Sequence changes in a nanobody designed against PTS lactose/cellobiose transporter subunit IIA

The starting design was a 117-residue nanobody (VHH), modelled lying across the helices of the PTS lactose/cellobiose transporter subunit IIA from Bacillota. All structures and effects described here came from a structural model, so they are plausible predictions that have not been checked by measurement.

Target sequence: MNNLELSSFKIISSVGMAKSSYIEAMNAAEKGNFDLADEKIKEGEKFFSEGHEAHSGLIQQESSGDDIKLSLLLMHAEDQLMSAETIKIMAKEVIKLNNRIQNL

Starting nanobody: QLQLVESGGGLVQAGGSLRLSCTASGSLSYAGWFRQGPGKEREFVAYIDWSGSFTYYADSVKGRFTISRDNAKNTLYLQMNSLKSEDTAVYYCAAAAKIRGRADIVWGKGTRVTVSS

Numbering is sequential along each chain and follows no antibody scheme. The nanobody's F34, F44, Y47, Y56, I105 and W107 together covered a hydrophobic patch formed by target L6, F9, I12, L72 and L73. Its Y30 and Y47 hydrogen bonded to target Q80 and H76, respectively. In the third binding loop, A96 rested on target S13, while K98 and R102 formed salt bridges with target E43 and E50. Each variant was made from, and compared with, the best design so far, called the template.

The first variant, A96S, left computed binding about the same. Serine kept alanine's contact with target S13 and added a hydrogen bond to it, as did the backbone of nanobody D104. Polar groups give up bonds to water when they pair at an interface, which may explain why these additions brought no net gain. The template kept A96.

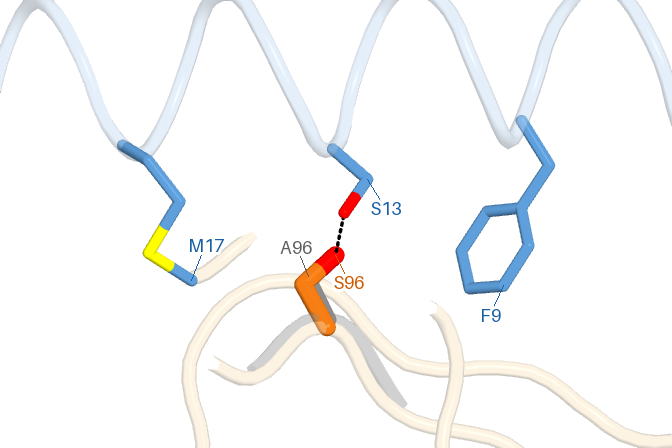
A96S beside target F9, S13 and M17, with the old side chain in gray, the new one in orange and target residues in blue. The close-ups each come from a single predicted structure, whose polar contacts are dashed; the text goes by what most predictions agree on, which may be fewer bonds.

The change A97G was computed to be favorable. Alanine and glycine both only grazed target M17, but elsewhere nanobody Y30 gained packing against target Q80. Glycine allows backbone angles that alanine disfavors, so the loop may have relaxed and let the nanobody seat differently. This variant became the template.

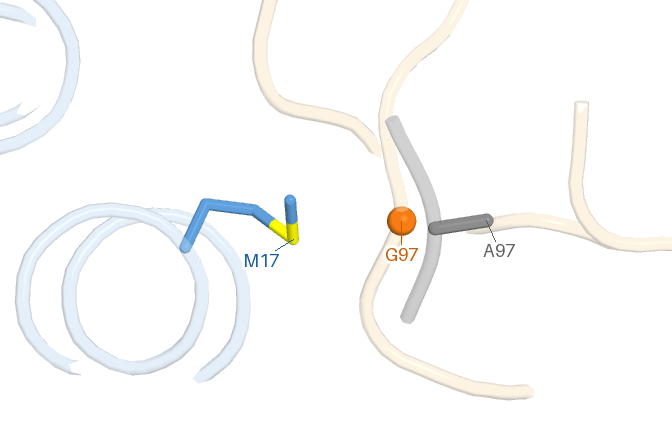
Nanobody change A97G, shown with target M17.

With Y30Q, computed binding went down. In the template, the tyrosine lay against target I12, G16 and Q80 and hydrogen bonded to K19 and Q80. Glutamine kept the I12 and G16 contacts but made neither hydrogen bond, and nanobody F54 lost contact with target L72. Although glutamine can hydrogen bond, it probably lacked the reach and rigidity to do so here. Y30 stayed.

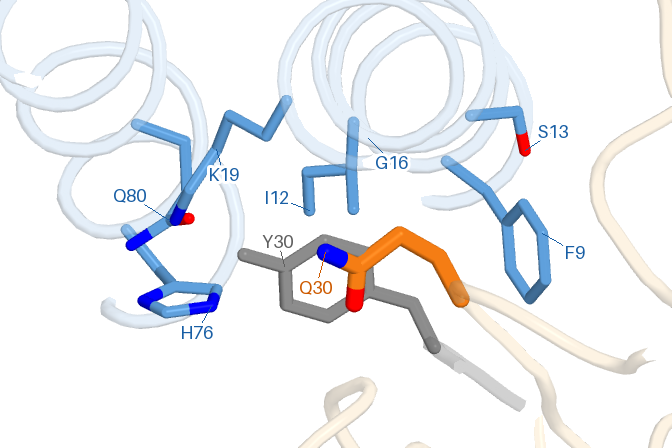
Y30Q among target F9, I12, S13, G16, K19, H76 and Q80.

Y56I was predicted to have little effect on the complex. Isoleucine preserved the tyrosine's contacts with target L72 and L73 and added one with H76. Nanobody I105 also picked up target L6, while Y30 and F54 lost their packing on target Q80 and L72, respectively. The gains and losses seemed to cancel, and the template was unchanged.

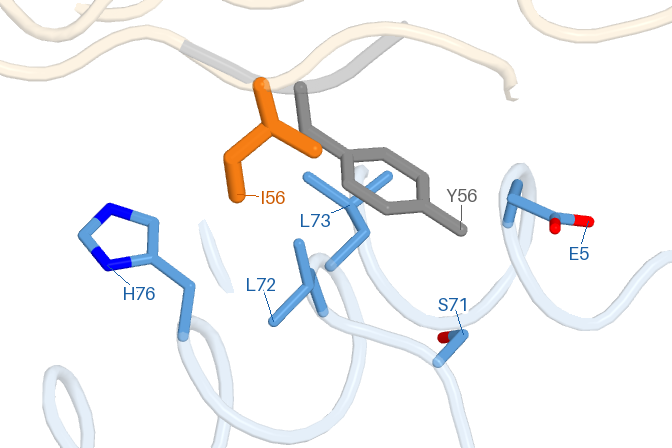
Y56I with target E5, S71, L72, L73 and H76.

Y30S was predicted to destabilize the complex. Serine only brushed target F9 and I12, giving up the ring's packing and the hydrogen bonds to target K19 and Q80. Both residues carry a hydroxyl, but serine holds it close to the backbone, presumably too far from those partners. The change was dropped.

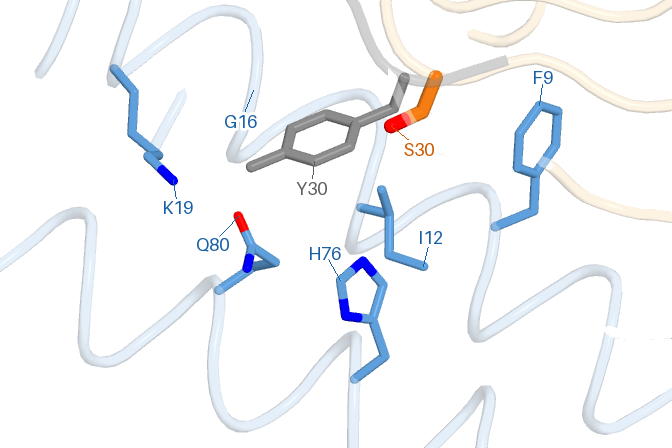
Y30S near target F9, I12, G16, K19, H76 and Q80.

The pair A96I/G101Y was computed to be unfavorable. Isoleucine extended the contacts of position 96 from target S13 to G16 and M17. Tyrosine at 101 only skimmed target K46, F47 and E50, where glycine had skimmed F47. The branched isoleucine may have crowded the helix, or the loop may have needed glycine's flexibility at 101. The two effects could not be separated, and neither change was kept.

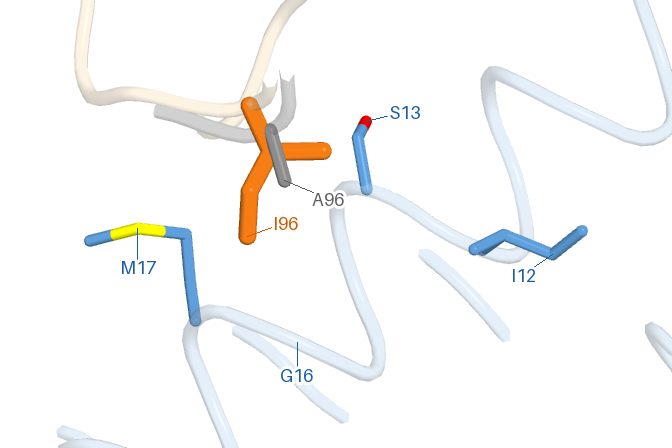
The A96I change with target I12, S13, G16 and M17.

For W50G/A96L, computed binding went down sharply. Nanobody W50 had rested on target K19 and S20, and glycine made no lasting contact in its place. Leucine at 96 reached past target S13 to G16 and M17. Either the loss of a broad aromatic surface or the extra bulk against the helix could have contributed, and the pair was set aside.

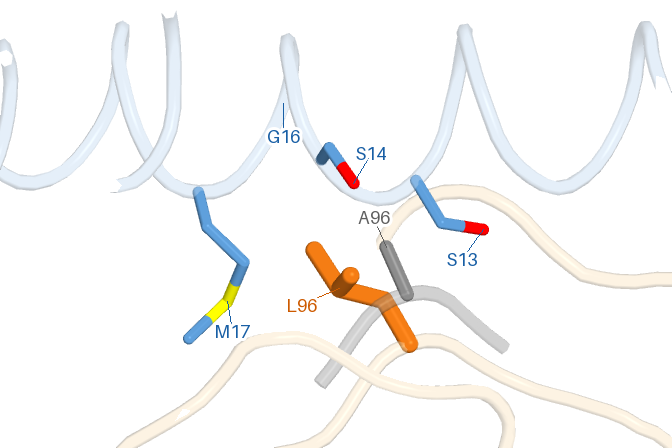
The A96L change beside target S13, S14, G16 and M17.

Y30R was computed to be unfavorable. Arginine still lay against target I12 and G16, but it lost the tyrosine's hydrogen bonds and brought a positive charge close to target K19. The hydrogen bond from nanobody Y47 to target H76 disappeared too. Charge repulsion probably added to the cost of removing tyrosine, which remained in the template.

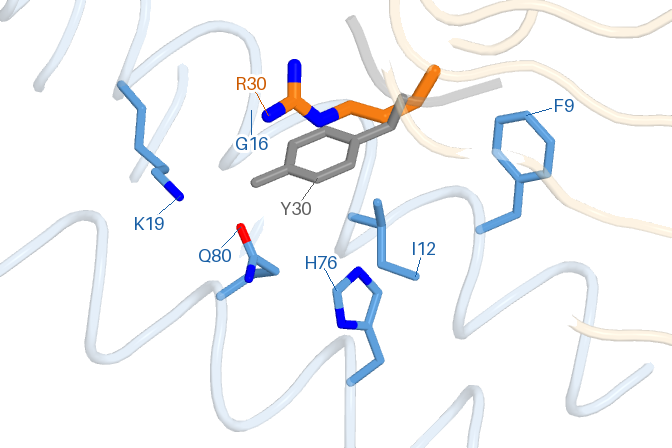
Y30R surrounded by target F9, I12, G16, K19, H76 and Q80.

Computed binding went down with Y30N. Asparagine retained only the contact with target I12, leaving G16, K19 and Q80 unengaged by this position. A short amide apparently could not span the gap between the hydrophobic patch and the polar residues beyond it. The variant was not carried forward.

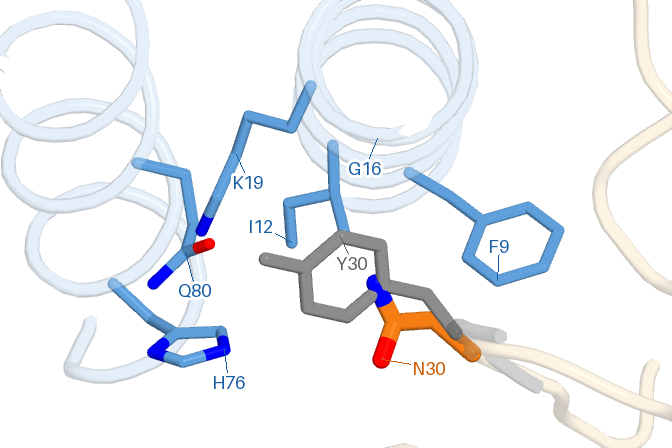
Y30N shown with target F9, I12, G16, K19, H76 and Q80.

The A103W change was predicted to destabilize the complex. Alanine had sat against target S14, M17 and F47, with its backbone hydrogen bonded to E50. Tryptophan kept those neighbors, added packing on target K10, S13 and E50, and hydrogen bonded to S14 and E50. Nanobody A96 also gained target M17. These richer contacts did not explain the outcome, though fitting so large a ring may have strained the loop. A103 stayed.

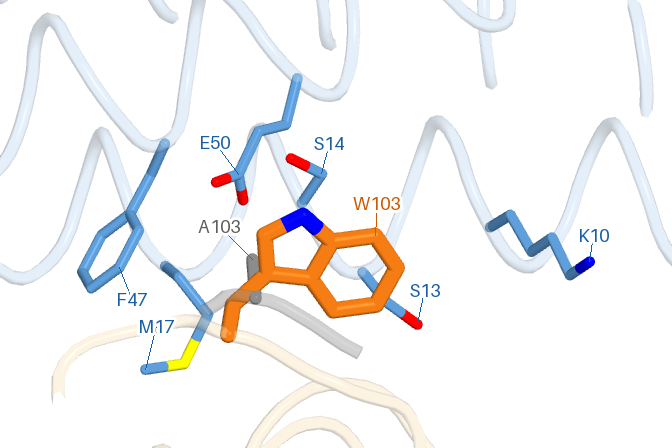
A103W among target K10, S13, S14, M17, F47 and E50.

With K98E, computed binding went up. Both side chains lay against target M17 and F47, but the salt bridge to target E43 gave way to a pairing of like charges, which by itself should have been a penalty. Elsewhere, nanobody Y30 gained target V15 and the D104 backbone hydrogen bonded to target S13, while F54 lost target L72. The local contacts did not account for the gain, so a small shift in seating may have outweighed the repulsion. The template now carried A97G/K98E.

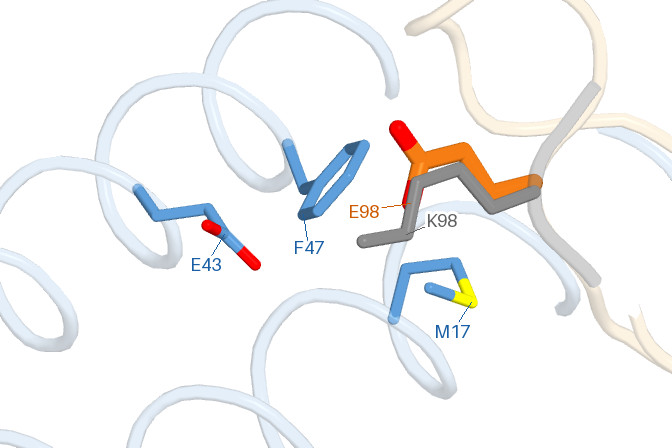
K98E with target M17, E43 and F47.

Y30S/G97A was computed to be strongly unfavorable. Serine made only glancing contact with target F9, I12 and S13, replacing all of the tyrosine's packing and hydrogen bonds, while position 97 still just grazed target M17. Nanobody W50 came away from target K19 and I23, and D104 lost its backbone bond to target S13. Since Y30S alone had been unfavorable and G97A reversed a favorable change, both probably contributed. Neither was adopted.

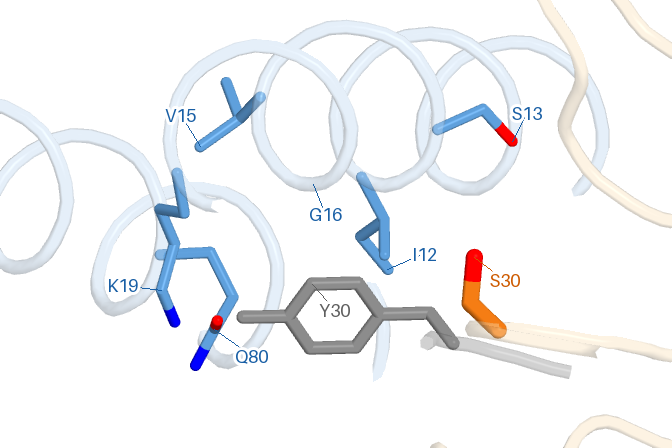
The Y30S change with target I12, S13, V15, G16, K19 and Q80.

A96L on its own was predicted to destabilize the complex severely. Alanine had rested on target S13, but with leucine the nanobody could not be placed reliably, so there were no trustworthy new contacts to read. The likely reading was that leucine was too bulky for this spot, and that it could have hurt W50G/A96L even without the loss of tryptophan. The template stayed as it was.

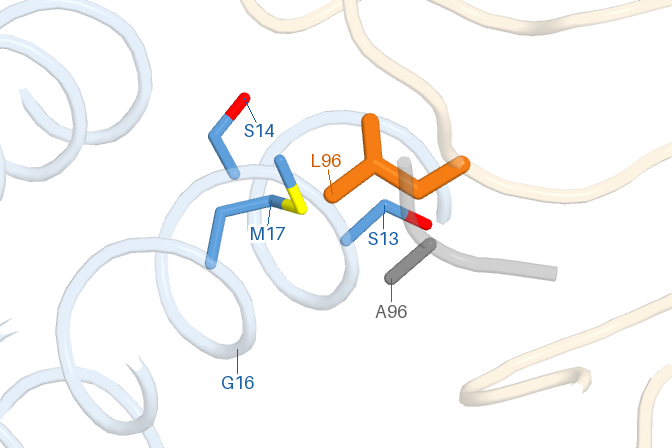
A96L shown with target S13, S14, G16 and M17.

Y56H was computed to be roughly neutral. Histidine lay against target L72 and L73 just as tyrosine had, suggesting that a smaller, more polar ring covered these leucines well enough. The template retained Y56.

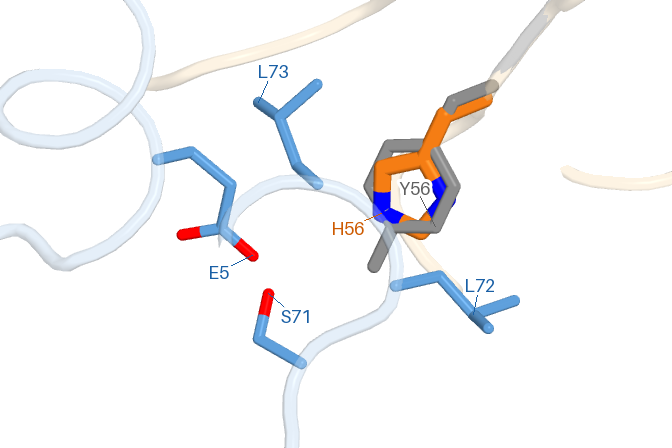
Y56H beside target E5, S71, L72 and L73.

Together, A31M/A96P were predicted to stabilize the complex. Methionine at 31 only brushed target F9, as alanine had, whereas proline at 96 added target G16 and M17 to the S13 contact. Nanobody E98 moved away from target M17 and the like-charged E43, and D104 lost its backbone bond to target S13. Proline's compact ring may have filled the space while stiffening the loop, but neither change was tested alone, so the credit belonged to the pair. Both entered the template.

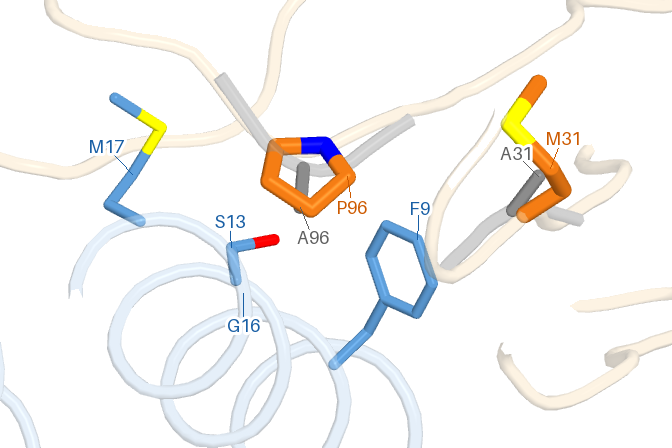
A96P and A31M with target F9, S13, G16 and M17.

P96Q sent computed binding down steeply. Glutamine kept the contacts with target S13, G16 and M17 and added hydrogen bonds to the G16 backbone and S20. The backbones of nanobody G97 and D104 also bonded to target S13. The contacts alone gave no reason for the drop, but a long, flexible side chain may have fitted poorly here, as leucine seemed to, and proline's restraint on the loop was gone. P96 was retained.

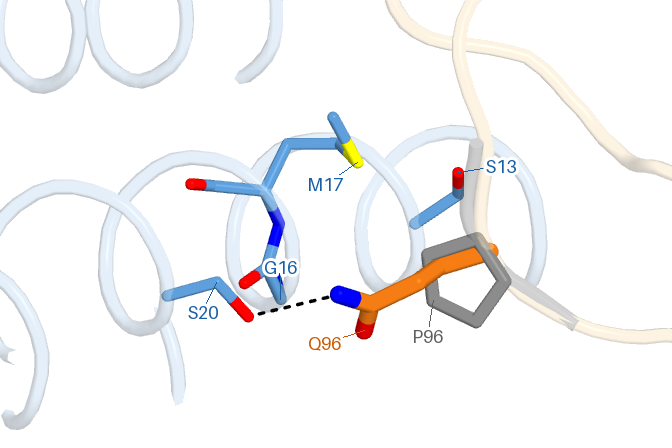
P96Q near target S13, G16, M17 and S20.

Y30T was computed to be highly unfavorable. In this template, tyrosine contacted target I12, V15, G16, K19 and Q80 and hydrogen bonded to the last two, whereas threonine reached only I12. Nanobody D49 also lost target H76, and W50 lost target K19 and I23, suggesting that the tyrosine helped hold its neighbors against the target. The change was discarded.

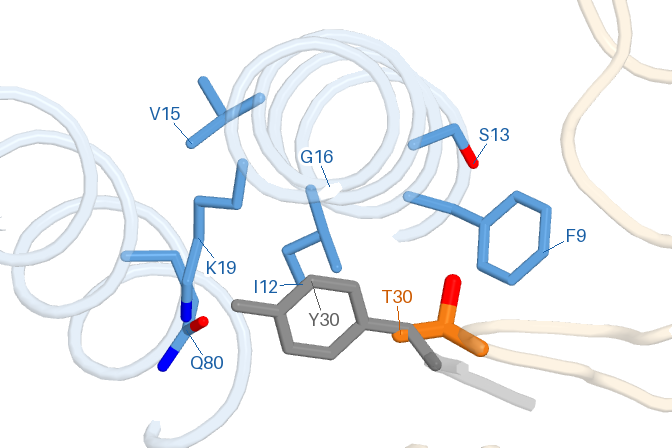
Y30T among target F9, I12, S13, V15, G16, K19 and Q80.

Computed binding held about steady with Y56M. Methionine took over the tyrosine's contacts with target L72 and L73, and nanobody D49 lost its contact with target H76 at no evident cost. Covering the leucines apparently did not require a ring, and the template kept Y56.

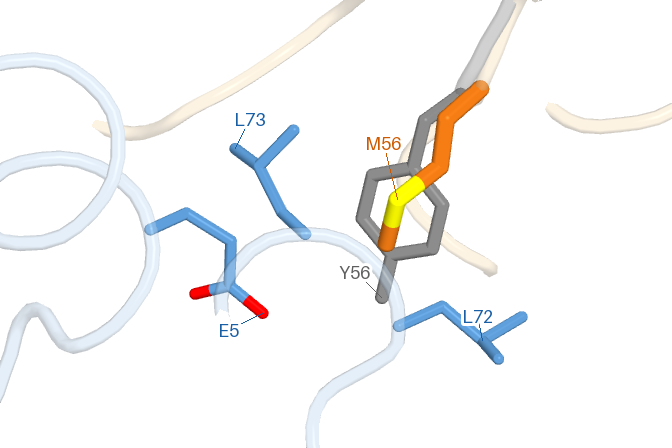
Y56M with target E5, L72 and L73.

The best design overall was the starting nanobody with A31M/A96P/A97G/K98E. It was computed to be far more favorable than the start, and its interface was predicted with confidence.

Final nanobody: QLQLVESGGGLVQAGGSLRLSCTASGSLSYMGWFRQGPGKEREFVAYIDWSGSFTYYADSVKGRFTISRDNAKNTLYLQMNSLKSEDTAVYYCAAPGEIRGRADIVWGKGTRVTVSS

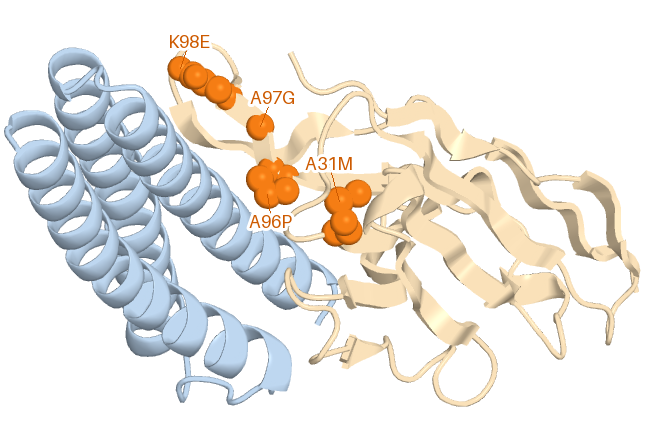
The final complex, with the target in pale blue, the nanobody in pale orange and the side chains that differ from the start as orange spheres.

For this target, the predictions favored a binder with tyrosine at position 30, its ring lying along target I12, V15 and G16 and its hydroxyl reaching K19 and Q80. Glutamine, asparagine, serine, threonine and arginine all lowered computed binding. Nanobody F34, F44, Y47, I105 and W107 covered the hydrophobic patch around target L6, F9 and L73, although they were never varied. W50 covered target G16, K19 and I23 and was changed only as part of a pair. Position 56 was tolerant, with tyrosine, isoleucine, histidine and methionine all covering target L72 and L73.

In the loop facing target S13, M17 and F47, the predictions favored compact residues: proline at 96 (tested together with methionine at 31), glycine at 97 and alanine over tryptophan at 103. Alanine and serine were also tolerated at 96, and glutamate was preferred to lysine at 98 despite the lost salt bridge. The changes to avoid were replacing Y30 and putting bulk at 96 or 103, where computed binding fell even when the larger side chain made more contacts or hydrogen bonds.